# Editing a minibinder against a bacterial anti-sigma factor antagonist

The site on this bacterial anti-sigma factor antagonist posed a mixed chemical problem. Leucines and isoleucines offered a greasy surface, but among them lay serines, tyrosines, an aspartate and an arginine. A binder had to cover the hydrocarbon without stranding the polar groups.

Target sequence: MSLSIHIDPLEDHWVLKLDGGLDYSECASFRMTVDRVLRDAPPSTIIDLTGVDYLDSSGLGLLLSLSKEYGATGGRLVLVTNEVVDNILELTRLSSIFSTAPGVEEARQMLADTARL

Starting 93-residue minibinder: NSKGKDIEVEITINGKTKSFSSKDDPDKVLDDALALIEEGVESGASDEDIEKAFQKAHEKAEAEAKEIETENARNFIFVIGGAIAKFELRISN

Here is the predicted structure of the unmutated complex.
Amino acid sequence: MSLSIHIDPLEDHWVLKLDGGLDYSECASFRMTVDRVLRDAPPSTIIDLTGVDYLDSSGLGLLLSLSKEYGATGGRLVLVTNEVVDNILELTRLSSIFSTAPGVEEARQMLADTARL
Amino acid sequence: NSKGKDIEVEITINGKTKSFSSKDDPDKVLDDALALIEEGVESGASDEDIEKAFQKAHEKAEAEAKEIETENARNFIFVIGGAIAKFELRISN
């Protein structure tokens, strides 16, 4: 399967919209895109996973690694999730590790709220 | 025929072996997997050995799941994979 990544570079954050499957074979492509984002973008990023219909442990591990990298730079990473992704995060007990939102607008609000803390 | 619809794997780390089954509650499977990882770390197992042991079990579970198309099998794979992911996040180089 394939993964499509669309980048929307906004003023205070970038939004990365993923469509398809994030599995072992797609991790290299996704990592290259995120490395570019970490170098070029504002310190906050929203990854929109609403179009993701498949996620395996390799993809999940990459998302975890990215969350740690953003925290280390003083930035934020928010995942916009669907039922598939939410169920995986619940099964693996990773919901509390990630900042998650049901939509991009809610994710933007979370970025604004955290900036005040 | 239908009795073979569950995934069974064993994981051995530093001489300690634990069995995992897709018949079990996903929460119990995750608890046991994480505990085995912690016991391995505490007993001095290398990060590489722990990762390899769990990755091997995950690959075996994925191979078996190709013939078992149940929600329990799918959940089992994600839980084992989730334990690997949590361990990889814990490791820093």

Every structure and binding effect described here was a computational prediction, never a measurement.

At the start, the binder's helix 3 lay against target Leu60, Leu64, Ile88, Leu91 and Leu94, while Asp27 and Asp31 on its helix 1 formed salt bridges with target Arg93. Each design was made from, and compared with, the best one so far, called the working design. All edits were to the binder.

## 1. p.Gly82His

Predicted binding with p.Gly82His was far weaker than with the starting design. Gly82, in helix 3, had only grazed target Leu60 and Thr92, and the variant could not be placed reliably. An imidazole ring probably needed more room than this spot offered.

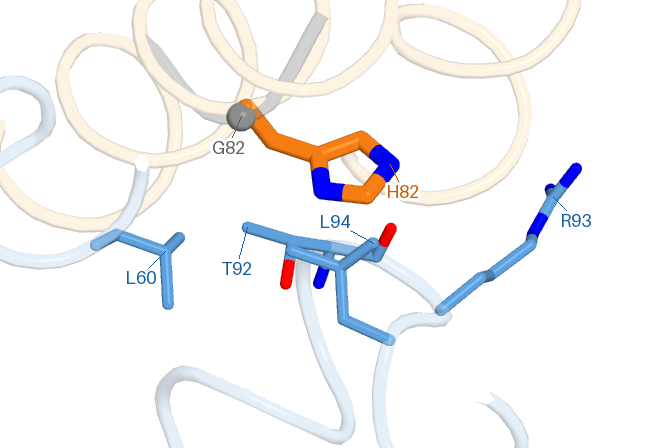
The p.Gly82His edit overlaid on the earlier pose near target Leu60 and Thr92, with the old side chain gray, the new one orange and target residues blue. These views use one predicted model apiece and draw its polar contacts as dashes; the text counts only contacts that most of the models share.

## 2. p.Ala65Glu + p.Phe78Leu

The p.Ala65Glu + p.Phe78Leu pair made the binder more potent in prediction, and this became the working design. In helix 3, Phe78 had rested on target Ile88; Leu78 reached Asp56 and Leu91 as well. Binder Arg74 gained a hydrogen bond to the target's Leu55 backbone. Position 65, in helix 2, made no lasting contact either way. Leucine may have fitted better than a flat ring, though neither edit was tested alone.

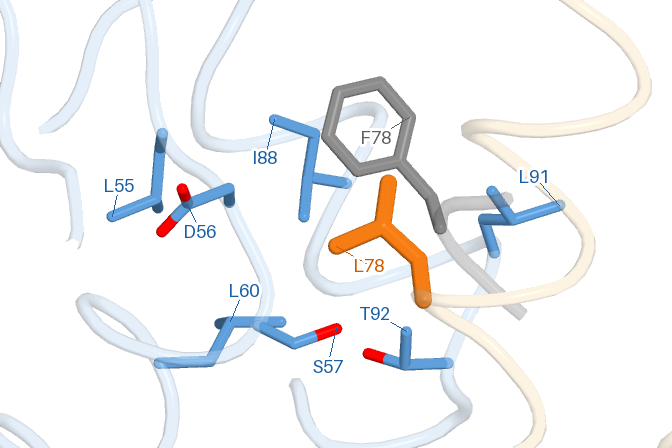
The p.Phe78Leu edit among target Asp56, Ile88 and Leu91.

## 3. p.Pro26Ile + p.Val79His

For p.Pro26Ile + p.Val79His, computed binding was much lower. Pro26 in helix 1 and Val79 in helix 3 had both leaned on target Leu91, and no dependable complex emerged. Losing proline's rigidity or putting a polar ring against leucine could each have been responsible.

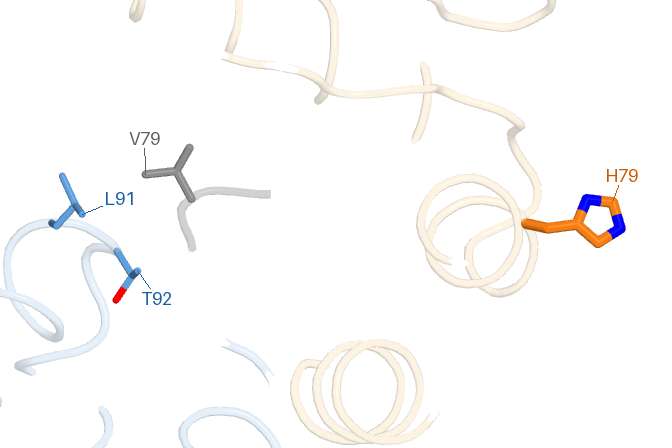
The p.Val79His edit overlaid on the earlier pose beside target Leu91 and Thr92.

## 4. p.His58Phe + p.Val79Met

When p.His58Phe + p.Val79Met was introduced, the modelled complex was far weaker and its arrangement uncertain. His58, in helix 2, had hydrogen-bonded to target Ser57, which phenylalanine's side chain cannot do. Methionine stayed hydrophobic but may have been too long for valine's place against target Leu91.

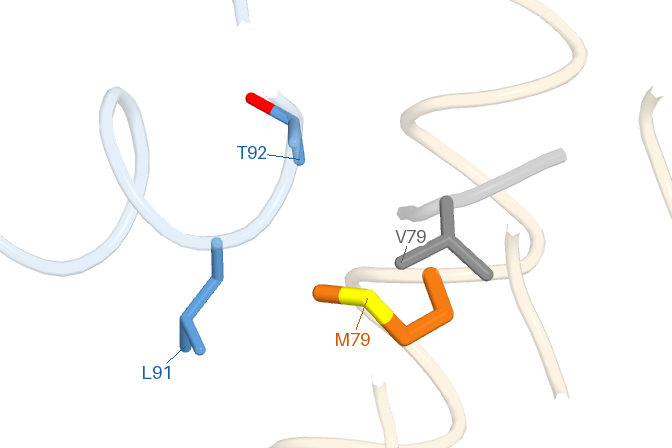
The p.Val79Met edit near target Leu91 and Thr92.

## 5. p.Pro26Thr + p.Ala85Leu

Against the working design, p.Pro26Thr + p.Ala85Leu was predicted to bind far more weakly, with no trustworthy placement. Pro26 had touched target Leu91, and Ala85 in helix 3 had touched target Leu64. Threonine added polarity and leucine added bulk, either of which might have spoiled a close fit.

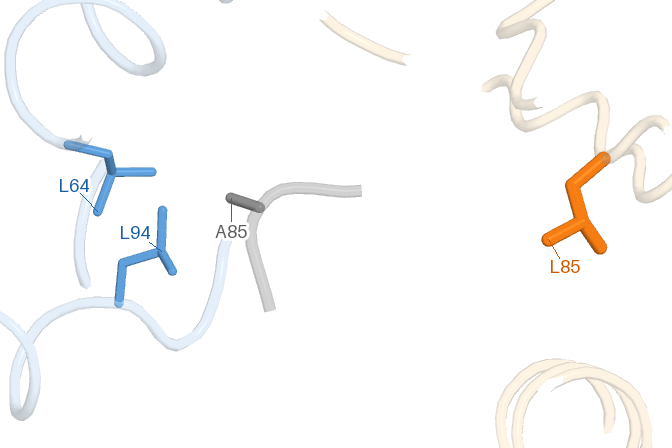
The p.Ala85Leu edit overlaid on the earlier pose near target Leu64 and Leu94.

## 6. p.Gly82Ala

The p.Gly82Ala edit left predicted potency about the same and was not kept. Glycine had brushed target Thr92 and Leu94, whereas alanine settled against Thr92. There seemed to be room for a methyl group, but little reward.

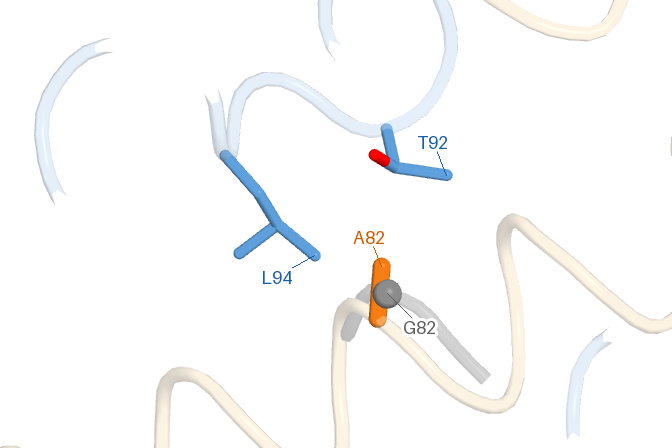
The p.Gly82Ala edit beside target Thr92 and Leu94.

## 7. p.Leu78Tyr

For p.Leu78Tyr, expected binding was lower. Tyrosine retained target Ile88 and Leu91 but lost Asp56, and binder Arg74 lost its bond to the target's Leu55 backbone. Phe78 had lacked the same contacts, suggesting that aromatic rings suited this position less well than leucine.

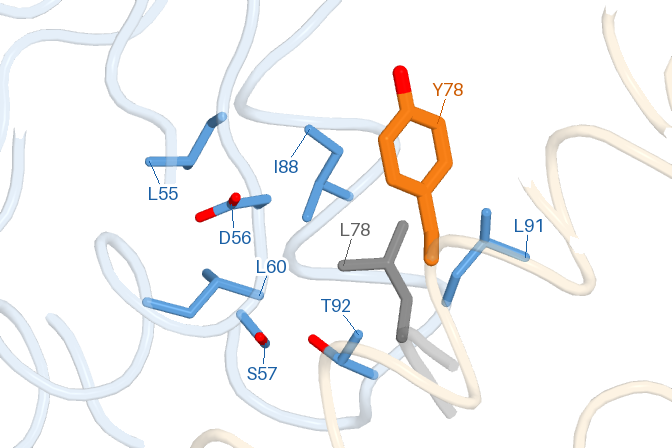
The p.Leu78Tyr edit among target Asp56, Ile88 and Leu91.

## 8. p.Arg74Phe + p.Val79Ser + p.Ser92Gln

With p.Arg74Phe + p.Val79Ser + p.Ser92Gln, the predicted complex was much weaker and had no reliable geometry. These helix 3 positions had engaged target Tyr54 and Leu55, Leu91, and Lys68, respectively. Phenylalanine gave up arginine's hydrogen-bond donors and serine gave up valine's greasy surface, but the three effects could not be separated.

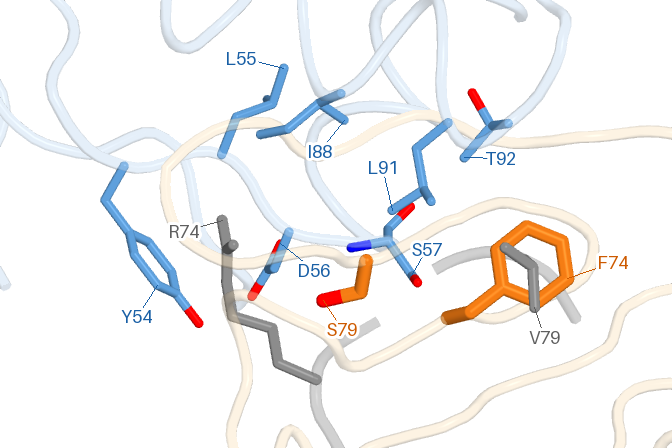
The p.Arg74Phe and p.Val79Ser edits overlaid on the earlier pose near target Tyr54, Leu55 and Leu91.

## 9. p.Arg74Tyr + p.Lys86Thr

Relative to the working design, p.Arg74Tyr + p.Lys86Thr was weaker in the model. Tyr74 preserved arginine's packing on target Tyr54 and its bond to the Leu55 backbone. In helix 3, Lys86 had bonded to the target's Arg93 backbone and lain against Leu94, which Thr86 scarcely reached. The shorter side chain was a plausible but unproven cause.

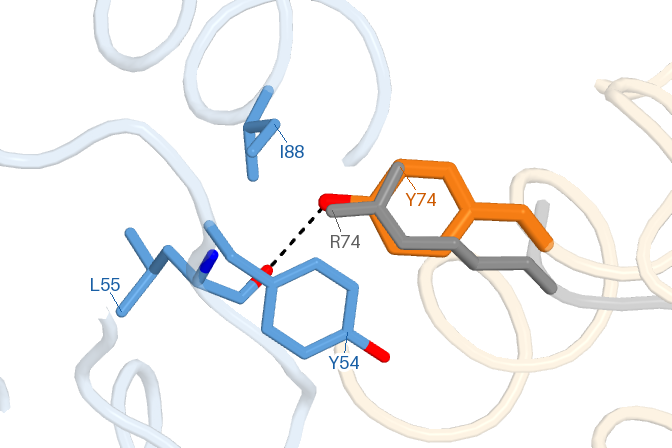
The p.Arg74Tyr edit beside target Tyr54 and Leu55.

## 10. p.Arg74Ile

The p.Arg74Ile edit rendered the binder less potent in prediction. Arginine's contacts with target Tyr54 and Leu55 disappeared, and isoleucine made no stable replacements. Reaching this target loop apparently called for length and a hydrogen-bonding tip.

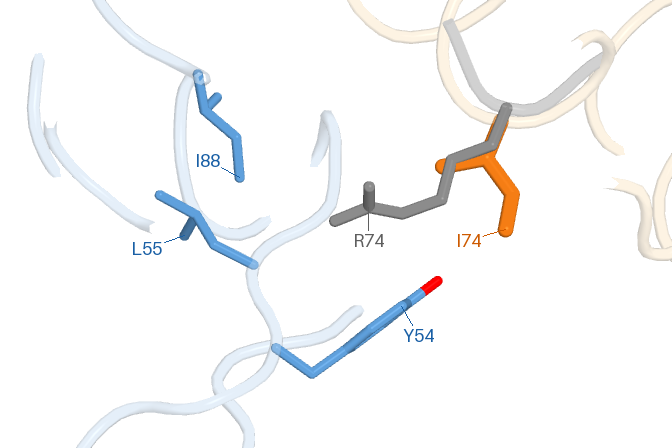
The p.Arg74Ile edit near target Tyr54 and Leu55.

## 11. p.Asp31Tyr + p.His58Gln + p.Glu62His

For p.Asp31Tyr + p.His58Gln + p.Glu62His, modelled binding was far lower, and the binder found no convincing position. Tyrosine removed the charge that had paired Asp31 with target Arg93. In helix 2, His58 had bonded to target Ser57 and Glu62 had just brushed it. Both polar patches changed together, so neither could be singled out.

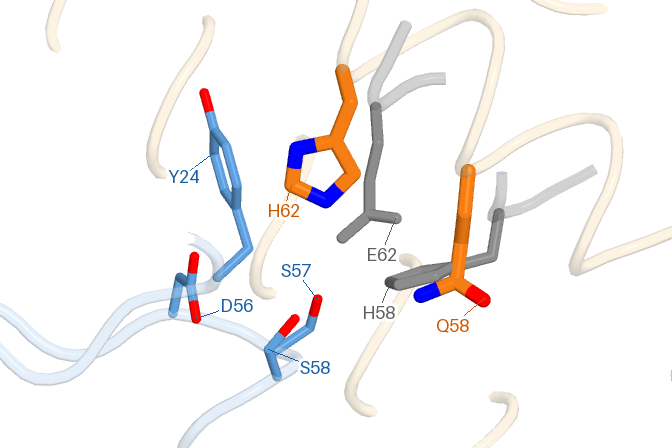
The p.Glu62His and p.His58Gln edits near target Asp56, Ser57 and Ser58.

## 12. p.Arg74Lys + p.Leu78Ala

When p.Arg74Lys + p.Leu78Ala was introduced, the computed complex was weaker. Lysine kept the charge but held neither target Tyr54 nor Leu55. Ala78 only skimmed target Ile88 and Thr92, and binder Val79 lost target Leu91. The smaller side chains probably left this stretch underfilled.

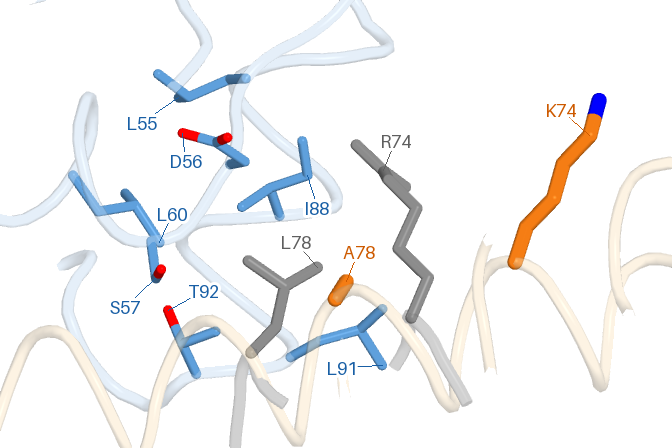
The p.Leu78Ala and p.Arg74Lys edits near target Leu55, Asp56, Ile88 and Leu91.

## 13. p.Ile77Ala

Predicted binding with p.Ile77Ala was far stronger, and this became the working design. Position 77, in helix 3, bonded to target Ser57 through its backbone both before and after, so its own contact did not explain the gain.

Elsewhere, binder Glu62 gained a hydrogen bond to target Ser57, and binder Lys66 met target Tyr24. Trimming isoleucine may have let helix 2 settle against the target. That apparently outweighed losing binder Arg74's bond to target Leu55 and bringing binder Glu65 near the like-charged target Asp56.

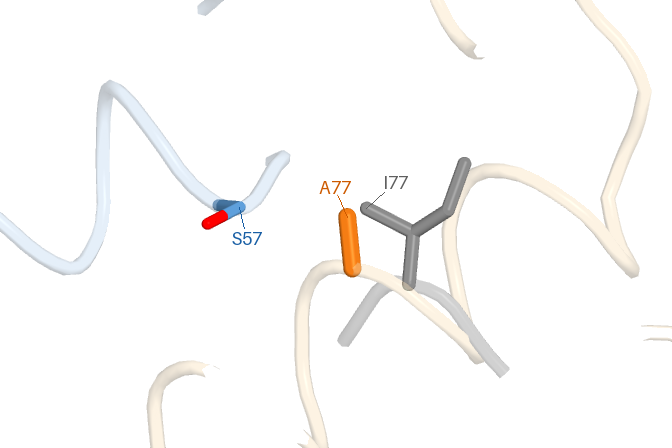
The p.Ile77Ala edit beside target Ser57.

## 14. p.Lys86His

The p.Lys86His edit made the binder less potent in the model. Lysine had bonded to the target's Arg93 backbone; histidine also bonded to the Thr92 backbone and packed against Arg93 and Leu94. However, binder Ala77 lost its bond to target Ser57, and binder Leu78 lost target Thr92. The local gain may have come at the expense of the wider fit.

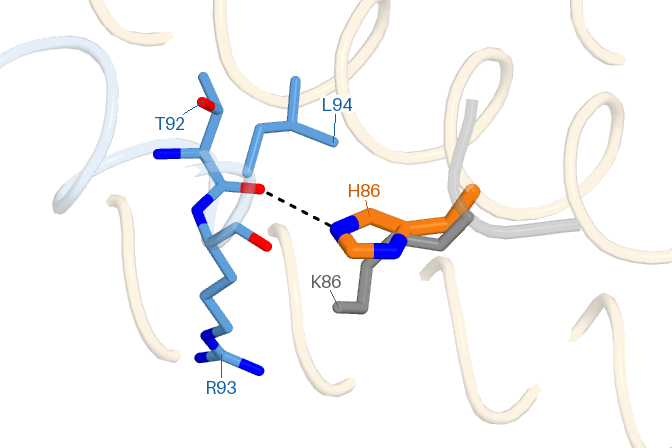
The p.Lys86His edit beside target Thr92, Arg93 and Leu94.

## 15. p.Lys66Thr + p.Arg74Lys + p.Val79Ala

For p.Lys66Thr + p.Arg74Lys + p.Val79Ala, predicted binding was much lower. Thr66 lost target Tyr24, Lys74 lost target Tyr54 and Asp56, and Ala79 hardly reached target Leu91. Binder Ala77's bond to target Ser57 also went, and binder Glu62 replaced Glu65 near target Asp56. Shortening these side chains probably stripped away too much packing.

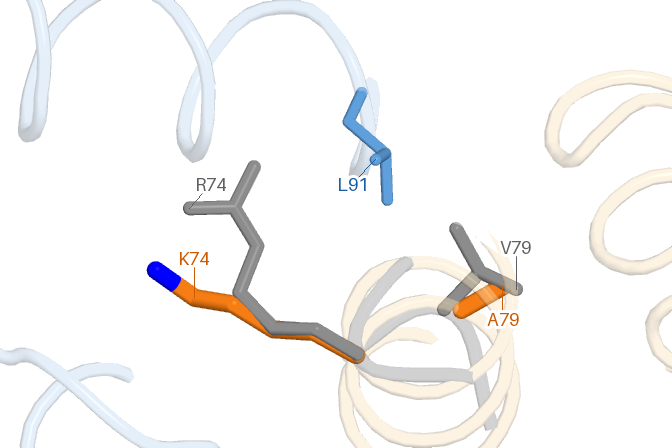
The p.Arg74Lys and p.Val79Ala edits near target Leu91, with the earlier binder overlaid on the new pose.

## 16. p.Glu69His + p.Gly82Thr

With p.Glu69His + p.Gly82Thr, the modelled complex was far weaker. In a binder loop, position 69 lost its faint touch on target Tyr24. Thr82 pressed on target Thr92 and Leu94, but binder Lys66, Arg74 and Leu78 lost target Tyr24, Asp56 and Thr92, respectively, and binder Glu62 approached the like-charged Asp56. Branched threonine may have wedged the helix out of place, though it was not tested alone.

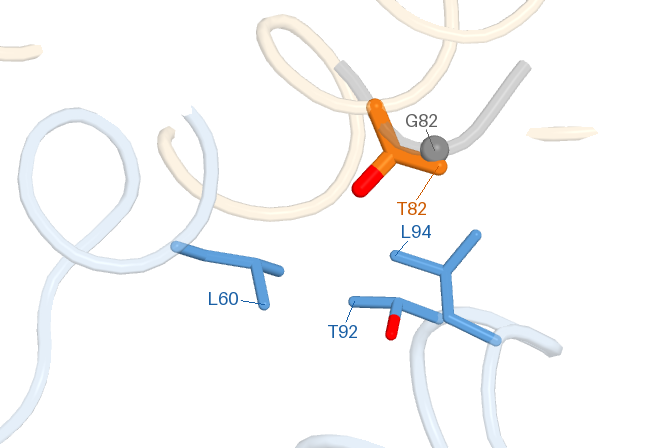
The p.Gly82Thr edit among target Leu60, Thr92 and Leu94.

## 17. p.Asp27Glu

Against the working design, p.Asp27Glu was about equivalent in predicted binding and was not kept. The longer acid preserved both the salt bridge and the backbone hydrogen bond to target Arg93. Binder Ala85 gained target Leu64 while binder Leu78 lost target Thr92, seemingly an even trade.

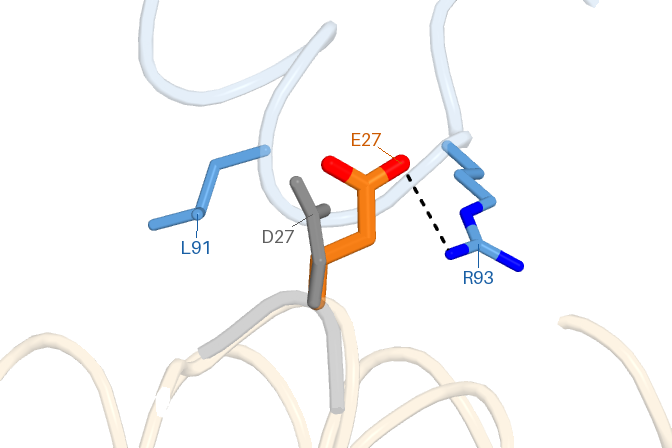
The p.Asp27Glu edit near target Leu91 and Arg93.

## 18. p.Asp27Glu + p.Gly82Ala + p.Lys86His

Together, p.Asp27Glu + p.Gly82Ala + p.Lys86His rendered the binder more potent in prediction, and all were kept. Ala82 rested on target Thr92, and His86 again bonded to the target's Thr92 and Arg93 backbone while packing on Arg93 and Leu94. Glu27 kept its backbone bond to target Arg93 but lost the salt bridge, and binder Ala77 lost its bond to target Ser57.

None of these edits had helped alone, although p.Gly82Ala had been tried on an earlier working design. They may have cooperated around this segment of the target, but the contacts did not establish how.

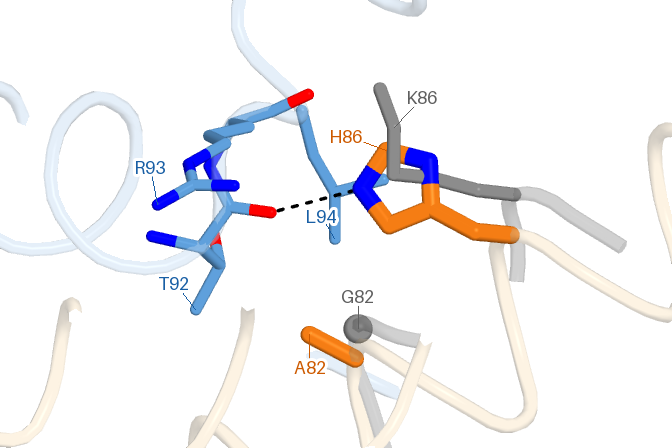
The p.Lys86His and p.Gly82Ala edits beside target Thr92, Arg93 and Leu94.

## What the predictions favored at this site

Design 18 was the best overall, with a confidently modelled interface and far stronger predicted binding than the start. It carried p.Asp27Glu + p.Ala65Glu + p.Ile77Ala + p.Phe78Leu + p.Gly82Ala + p.Lys86His.

Final sequence: NSKGKDIEVEITINGKTKSFSSKDDPEKVLDDALALIEEGVESGASDEDIEKAFQKAHEKAEAEEKEIETENARNFALVIGAAIAHFELRISN

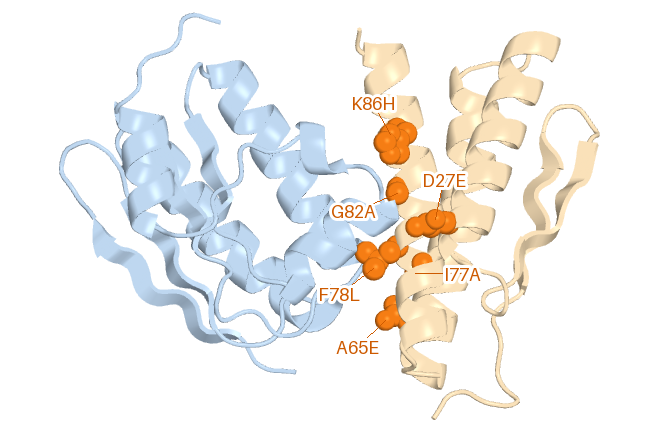
The final complex, with the target pale blue, the binder pale orange and side chains that differ from the start shown as orange spheres.

The predictions favored compact hydrophobic side chains along the binder's helix 3: leucine at 78 against target Leu60 and Ile88, valine at 79 against Leu91, and small residues at 82 and 85 facing Thr92 and Leu94. Alanine at 77 gave the largest gain from a single edit. Binder Pro26 also covered target Leu91, and every design replacing it or Val79 fared much worse, always alongside other edits.

Around that core, they favored polar groups with enough reach. Binder Asp31 paired with target Arg93, His58 and Glu62 bonded to target Ser57, Lys66 lay on target Tyr24, and Arg74 spanned target Tyr54 and Asp56. Position 86 suited a donor to the target's Arg93 backbone, with histidine paying off only alongside Glu27 and Ala82.

The predictions argued against bulk at 82, aromatic rings at 78 and shorter side chains at 74. They also argued against judging an edit by its own contacts, since a side chain could gain partners while the interface as a whole grew weaker.